Researcher: A phenylalanine on a helix marks this site on the target, a polymerase beta nucleotidyltransferase domain-containing protein from Pseudomonadota.

The target sequence is: MIGLEAAAAQRIKADAPFGLSARAFALLCGVFSNYPAVDRAIVYGSRAKGNYRNGSDIDIALEGCSLTFDDLLRIETALDDLMLPWSIDLSLLSCIDNPALLDHIARVGKPLWVREEKDAGKSHL

The starting minibinder, of 85 residues, is: MTKEQQRTLKIAKKALKAEARRIYENNPSFRAGGRYRIRKDKFDVKTNTLYGRQVTVSGELEADIKVVVTNGRPSVEARLYSVNQ

This is the structural model for those sequences.
Amino acid sequence: MIGLEAAAAQRIKADAPFGLSARAFALLCGVFSNYPAVDRAIVYGSRAKGNYRNGSDIDIALEGCSLTFDDLLRIETALDDLMLPWSIDLSLLSCIDNPALLDHIARVGKPLWVREEKDAGKSHL
Amino acid sequence: MTKEQQRTLKIAKKALKAEARRIYENNPSFRAGGRYRIRKDKFDVKTNTLYGRQVTVSGELEADIKVVVTNGRPSVEARLYSVNQ
Repeated sequence: MIGLEAAAAQRIKADAPFGLSARAFALLCGVFSNYPAVDRAIVYGSRAKGNYRNGSDIDIALEGCSLTFDDLLRIETALDDLMLPWSIDLSLLSCIDNPALLDHIARVGKPLWVREEKDAGKSHL
Repeated sequence: MTKEQQRTLKIAKKALKAEARRIYENNPSFRAGGRYRIRKDKFDVKTNTLYGRQVTVSGELEADIKVVVTNGRPSVEARLYSVNQ
């Protein structure tokens, strides 16, 4: 018999999304929001599966039909400026043609940030 | 933009970061300026060349760092200079 209350009291340390502190998560989202070409930022790999180790890199695939390598570089510079303790490995989703990796992202990938389209055909402005 | 171009860019980025660290560790003037930031200015897919900069937090010292990837192997050139001197 499993001690459910003891397990609840000893719950895993996943109090913030993807093992990121609330501050780190907010900072990342802020960076992506500043780049209109980014439609989605998708976490995959160990951080998406929940089997990461403290200090693991964060694998992120960016989605956006007009994204370029120049955009990727600008975003990485902005992320470096945050001076977070983890490395963030950015890839453009459109430049991934490995079927196994694409299948992995489809199965376990989780959006960290998604551009809100409040005004796309419906407006409260 | 291709899978191979993205792989090449990743090789170049790794070499850029390693060179920036090497410059920081080997140059007292960069260490005296404190931490540094890396700027990745442009990746030219025709020449497989990444153009970047290393800048001290003070902004007084910079290094231009160019990485050319040929056959999967990075070649690095760096030029250090003072800004506002």

Modeller: Every structure and binding outcome here is computed, not measured. That phenylalanine, target Phe69, meets the binder's first helix, while the binder's strands lie against target Leu73, Thr77 and Asp81. The starting design is our first lead.

Researcher: Binder Arg35 rests against target Met83, and binder Arg39 forms a salt bridge with target Asp81. Is binding impaired by phenylalanine in place of Arg35 with proline in place of Arg39?

Modeller: Yes, it's predicted to be severely impaired. No reliable pose emerges. Proline removes the charge and may distort the strand, but either mutation could be responsible.

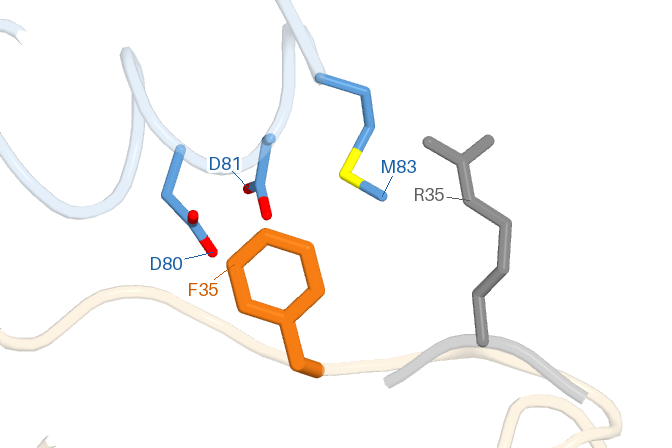
Phenylalanine (orange) in place of binder Arg35 (gray), overlaid on the earlier pose, with target Asp80, Asp81 and Met83 (blue). The close-ups each come from a single predicted structure, whose polar contacts are dashed; a bond that most other predictions lack is treated as absent in the text.

Researcher: Binder Gln6 touches target Phe69, Ser91 and Cys95 and hydrogen-bonds to Leu92's backbone; binder Lys42 grazes target Leu73. With phenylalanine in place of Gln6 and arginine in place of Lys42, is binding better or worse?

Modeller: Neither; it's predicted to be about the same, so the lead stays. Phe6 contacts target Phe69, Leu72, Ser91, Leu92 and Cys95, while binder Arg42 remains peripheral. Added packing may offset the lost hydrogen bond.

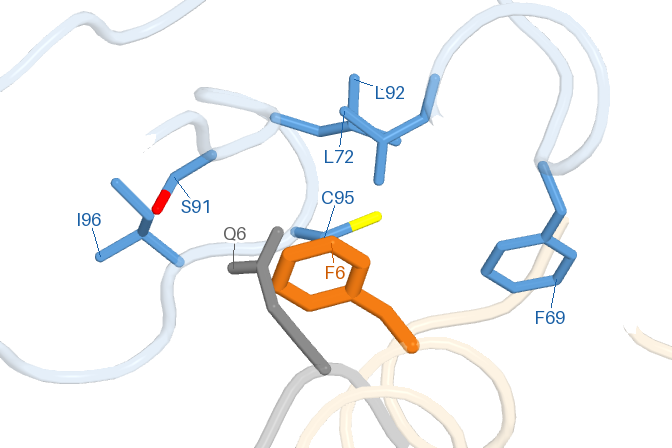
Phenylalanine in place of binder Gln6, with target Phe69, Leu72, Ser91, Leu92 and Cys95.

Researcher: Binder Arg37 only brushes target Asp81 and Met83. Describe how the variant with proline in place of Arg37 binds.

Modeller: Far more weakly than the current lead, by prediction, and without a dependable pose. Little side-chain contact is at stake, so proline, which lacks a backbone NH, probably disrupts the first strand.

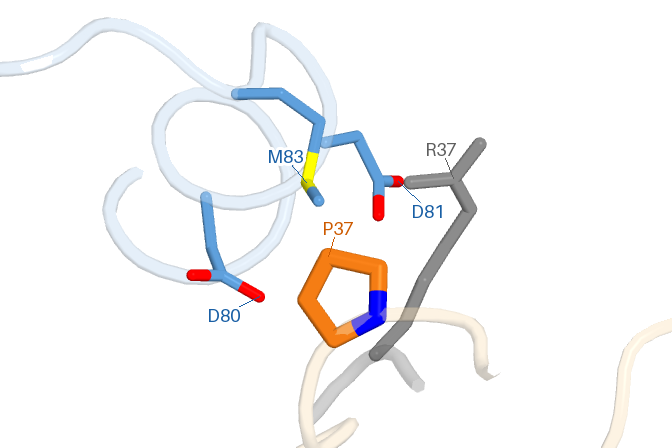
Proline in place of binder Arg37, overlaid on the earlier pose, with target Asp80, Asp81 and Met83.

Researcher: Binder Leu50, on the second strand, sits against target Leu73. Would arginine in place of Leu50, plus histidine in place of Arg35 beside target Met83, bind weaker or stronger?

Modeller: Much weaker, the prediction says, with no trustworthy placement. A charge against a leucine is a plausible cause, though the mutations aren't separated.

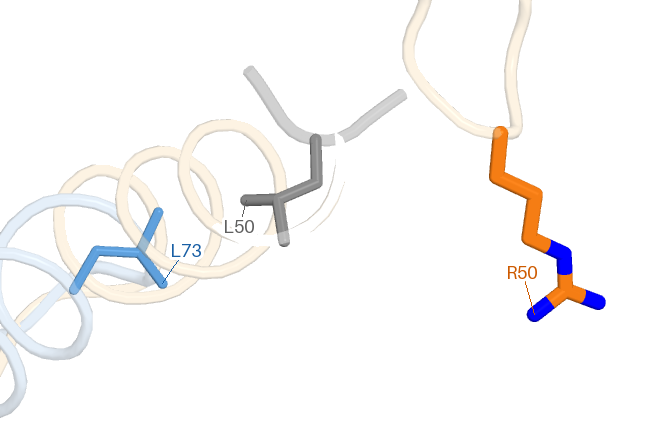
Arginine in place of binder Leu50, overlaid on the earlier pose, with target Leu73.

Researcher: Is binding impaired by serine in place of Arg39, the partner of target Asp81?

Modeller: Yes, heavily in the prediction, and the pose becomes uncertain. Serine is short and neutral, so the starting design may depend on that salt bridge.

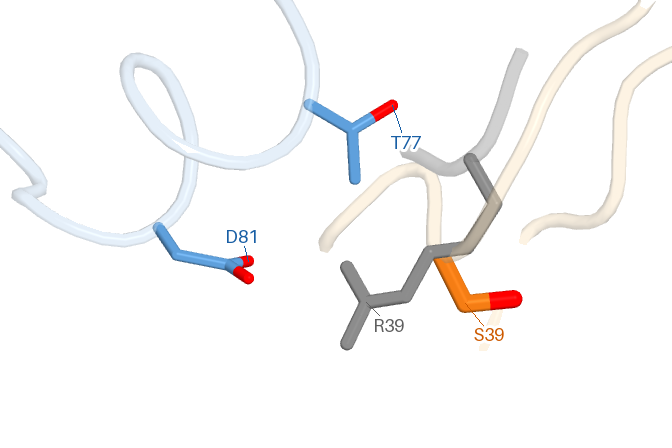
Serine in place of binder Arg39, overlaid on the earlier pose, with target Thr77 and Asp81.

Researcher: Binder Met1 touches target Thr68, Phe69, Leu92 and Cys95; binder Asp41 skims target Leu73. I'm considering ordering valine in place of Met1 with phenylalanine in place of Asp41. Better or worse?

Modeller: Worse; predicted binding drops. Val1 loses target Leu92, while binder Phe41 reaches target Glu76. The shorter valine may fit less well, but the phenylalanine could share the blame.

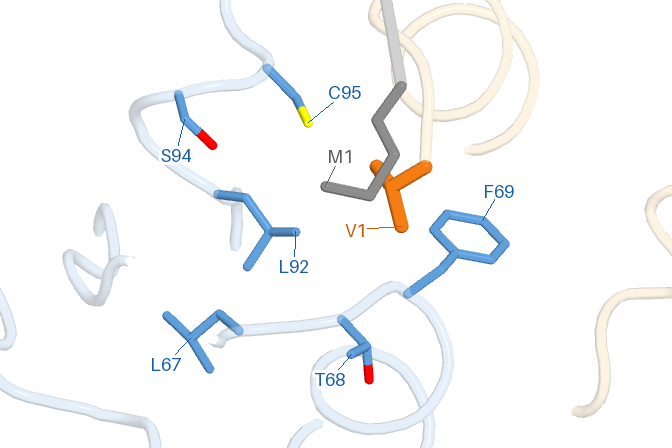
Valine in place of binder Met1, with target Thr68, Phe69, Leu92 and Cys95.

Researcher: Binder Lys3 touches target Asp97. Binder Lys40 lies against target Leu73, its backbone hydrogen-bonded to Thr77. Describe binding with proline in place of Lys3 and leucine in place of Lys40.

Modeller: It's predicted to be far tighter, and this becomes the current lead. Pro3 touches target Cys95 and Asp97; binder Leu40 keeps the old contacts and adds target Glu76. Binder Arg7 and Lys17 gain salt bridges to target Asp97 and Glu76, respectively. Proline may steady the helix's start and leucine may suit its nonpolar neighbour, but neither earns sole credit.

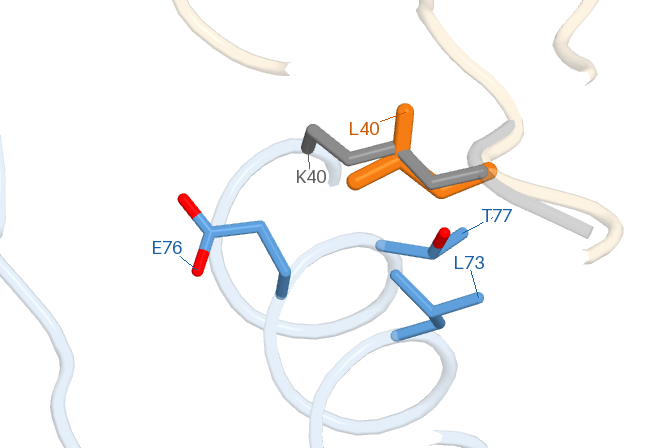
Leucine in place of binder Lys40, with target Leu73, Glu76 and Thr77.

Researcher: Would valine in place of Leu40, which contacts target Leu73, Glu76 and Thr77, bind weaker or stronger?

Modeller: Weaker is the expectation. Val40 keeps only target Leu73, and binder Ile38 loses a backbone hydrogen bond to target Asp80. Leucine's extra reach seems to help seat the strand.

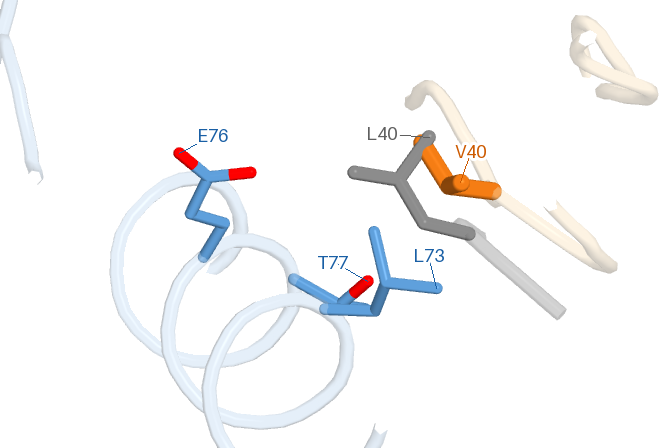
Valine in place of binder Leu40, with target Leu73, Glu76 and Thr77.

Researcher: Is binding impaired by tryptophan in place of Met1, beside target Phe69 and Leu92, with leucine in place of Arg39, opposite target Asp81?

Modeller: Yes, modelled binding is impaired. Trp1 touches only target Thr68 and Phe69, and binder Leu39 merely grazes target Thr77. Excess bulk, the missing salt bridge or both may account for it.

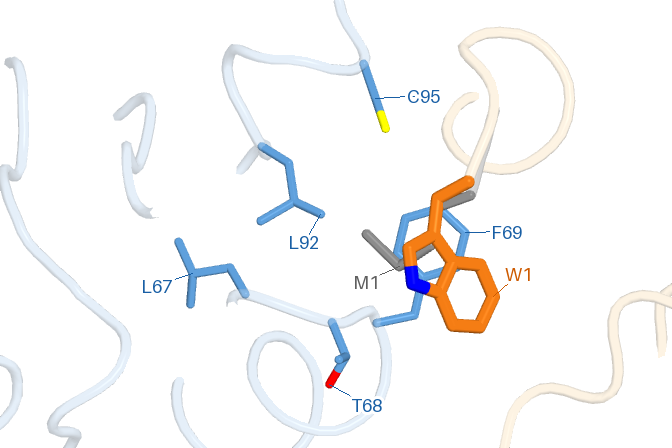
Tryptophan in place of binder Met1, with target Thr68, Phe69, Leu92 and Cys95.

Researcher: Suppose I order proline in place of Met1, at that same patch. Does it bind better or worse than the current lead?

Modeller: Better; predicted binding improves, and the mutation is carried forward. Pro1 touches just target Phe69 and Leu92. The reduced contact doesn't explain the gain, though a more rigid terminus might.

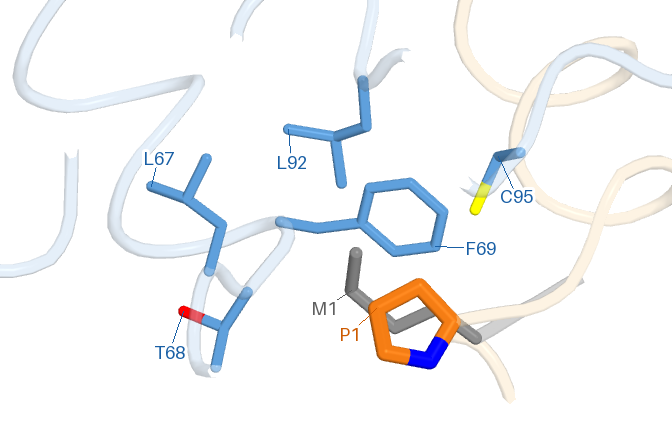
Proline in place of binder Met1, with target Thr68, Phe69, Leu92 and Cys95.

Researcher: Binder Tyr36 hardly reaches target Met83, while binder Leu50 covers target Leu73. Describe binding with glutamate in place of Tyr36 and glutamine in place of Leu50.

Modeller: It's computed to be far weaker. The binder shifts, leaving its Glu36 without a stable partner and its Gln50 against target Asn98. Losing the nonpolar contact could be responsible, as could adding negative charge near an acidic surface.

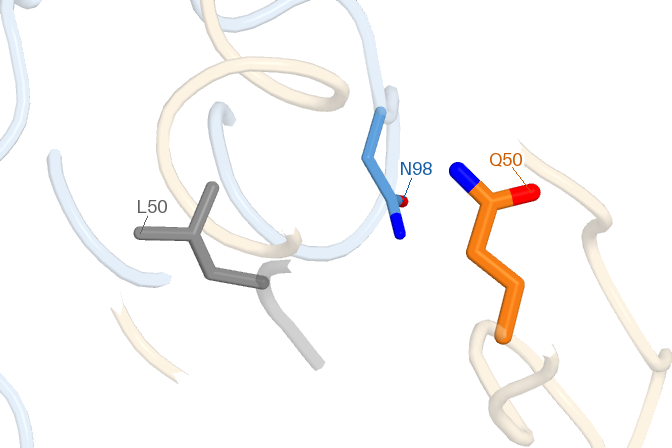
Glutamine in place of binder Leu50, with target Asn98 and the old binder overlaid on the new pose.

Researcher: Binder Asp41 and Lys42 both skim target Leu73. Would valine in place of Asp41 and tyrosine in place of Lys42 bind weaker or stronger?

Modeller: Probably neither; the predictions are roughly equal, so the current lead stands. Both new residues still only brush that leucine, suggesting these side chains contribute little.

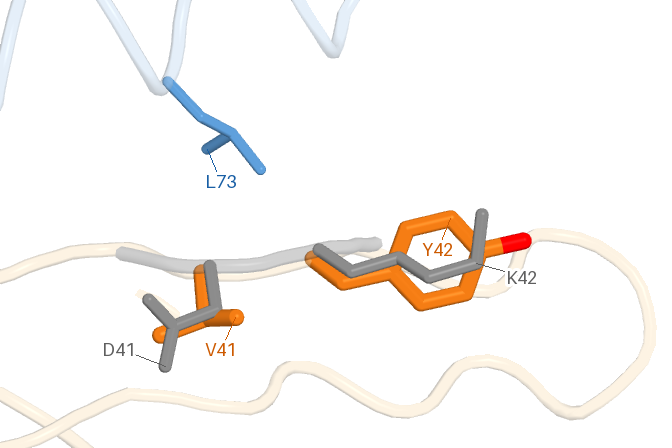
Valine and tyrosine in place of binder Asp41 and Lys42, with target Leu73.

Researcher: On the binder's helix, Lys13 forms a salt bridge with target Glu76 and a hydrogen bond to target Leu90's backbone. Is binding impaired by isoleucine in place of Lys13?

Modeller: Not at all; it's predicted to be enhanced, making this the current lead. Ile13 rests against target Glu76, and binder Ile38 gains packing against target Asp80, although binder Pro1 loses target Leu92. Binder Lys17 still pairs with that glutamate, so a second lysine may not repay the cost of shedding its water.

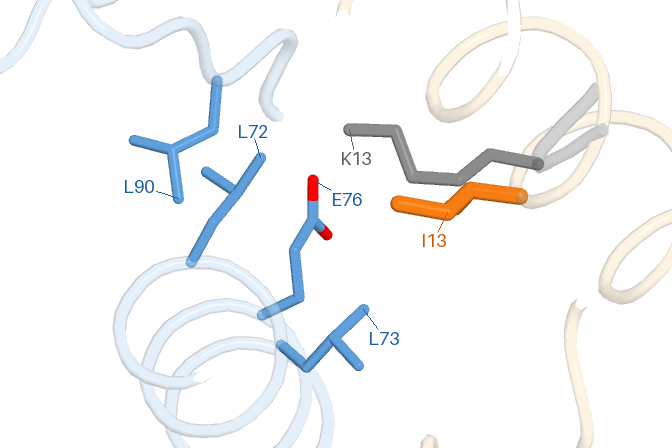
Isoleucine in place of binder Lys13, with target Leu72, Leu73, Glu76 and Leu90.

Researcher: Binder Gln6 now touches target Phe69, Ser91, Leu92 and Cys95, hydrogen-bonding to the backbone of the latter two. If I order arginine in place of Gln6, is binding better or worse?

Modeller: Much worse; predicted binding drops sharply. Arg6 keeps only target Leu92 and Cys95, without either hydrogen bond. Since phenylalanine is tolerated here, arginine's charge or length is a likelier problem than the lost bonds alone.

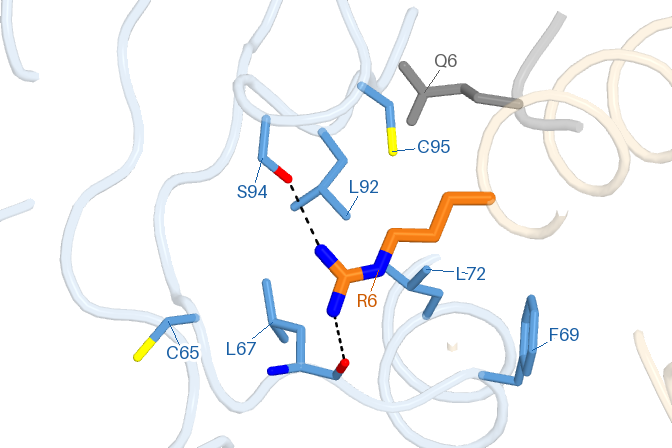
Arginine in place of binder Gln6, with target Phe69, Leu72, Leu92 and Cys95.

Researcher: Describe binding with methionine in place of Leu50, against target Leu73.

Modeller: It's expected to be far weaker than the current lead's, and no convincing pose appears. Methionine is also nonpolar, so leucine's branched shape probably matters, either for the contact or for the binder's fold.

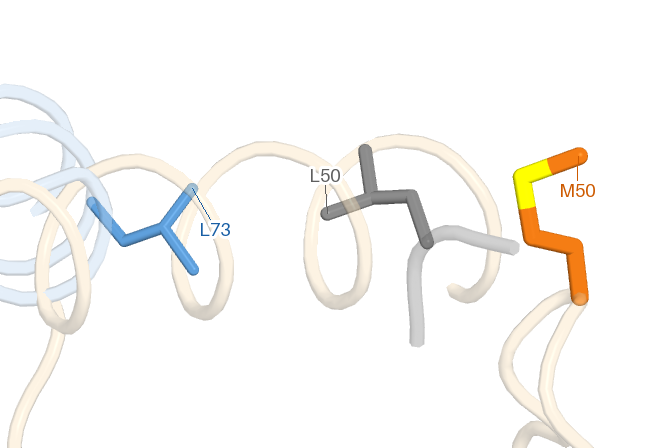
Methionine in place of binder Leu50, overlaid on the earlier pose, with target Leu73.

Researcher: Binder Arg39 now touches target Thr77 as well as pairing with Asp81. Would asparagine in place of Arg39 bind weaker or stronger?

Modeller: Probably neither; modelled binding is roughly equal, and arginine stays. Asn39 scarcely meets target Thr77, while binder Lys17 gains a salt bridge to target Asp80 and binder Ile38 loses its hold there. Given serine's earlier result, either asparagine suits the position better or this lead depends less on arginine.

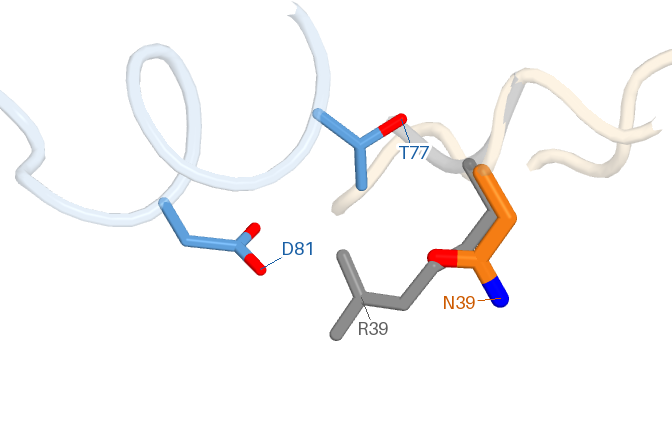
Asparagine in place of binder Arg39, with target Thr77 and Asp81.

Researcher: Is binding impaired by histidine in place of Gln6, which hydrogen-bonds to target Leu92 and Cys95?

Modeller: No, it's predicted to be preserved, and the current lead is unchanged. His6 keeps the same packing partners and the bond to target Leu92. A largely neutral hydrogen-bond donor apparently substitutes well.

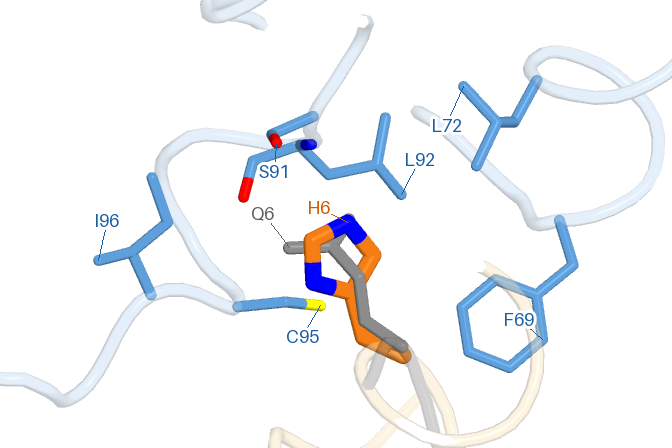
Histidine in place of binder Gln6, with target Phe69, Ser91, Leu92 and Cys95.

Researcher: Which design ranks best overall?

Modeller: The one with proline in place of both Met1 and Lys3, isoleucine in place of Lys13 and leucine in place of Lys40. It's predicted to bind far better than the start, with a confidently modelled interface.

Its sequence is: PTPEQQRTLKIAIKALKAEARRIYENNPSFRAGGRYRIRLDKFDVKTNTLYGRQVTVSGELEADIKVVVTNGRPSVEARLYSVNQ

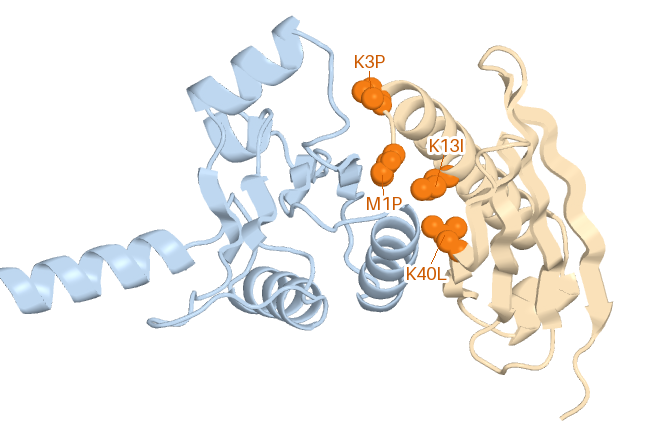
The final complex, with the target pale blue, the binder pale orange and side chains that differ from the start as orange spheres.

Researcher: What does this target want from a binder?

Modeller: The predictions favor nonpolar cover for target Phe69 and Leu73, supplied by binder Pro1, Leu9, Leu40, Val45 and Leu50. Shape counts: leucine outranks valine at 40 and methionine at 50. On the binder's helix, they favor isoleucine over lysine at 13 and a neutral residue at 6, whether glutamine, histidine or, in a paired variant, phenylalanine. Pro3 is favored together with Leu40, though its own contribution is unknown.

Around that core, binder Arg7, Lys10, Lys17 and Arg39 pair with target Asp97, Asp89, Glu76 and Asp81, respectively. Only the last of these is varied, and asparagine can stand in for it in the best design. The predictions argue against arginine at binder position 6, proline at 37 in the first strand and, at least in the starting design, serine at 39. Every variant that replaces Leu50 ranks far worse.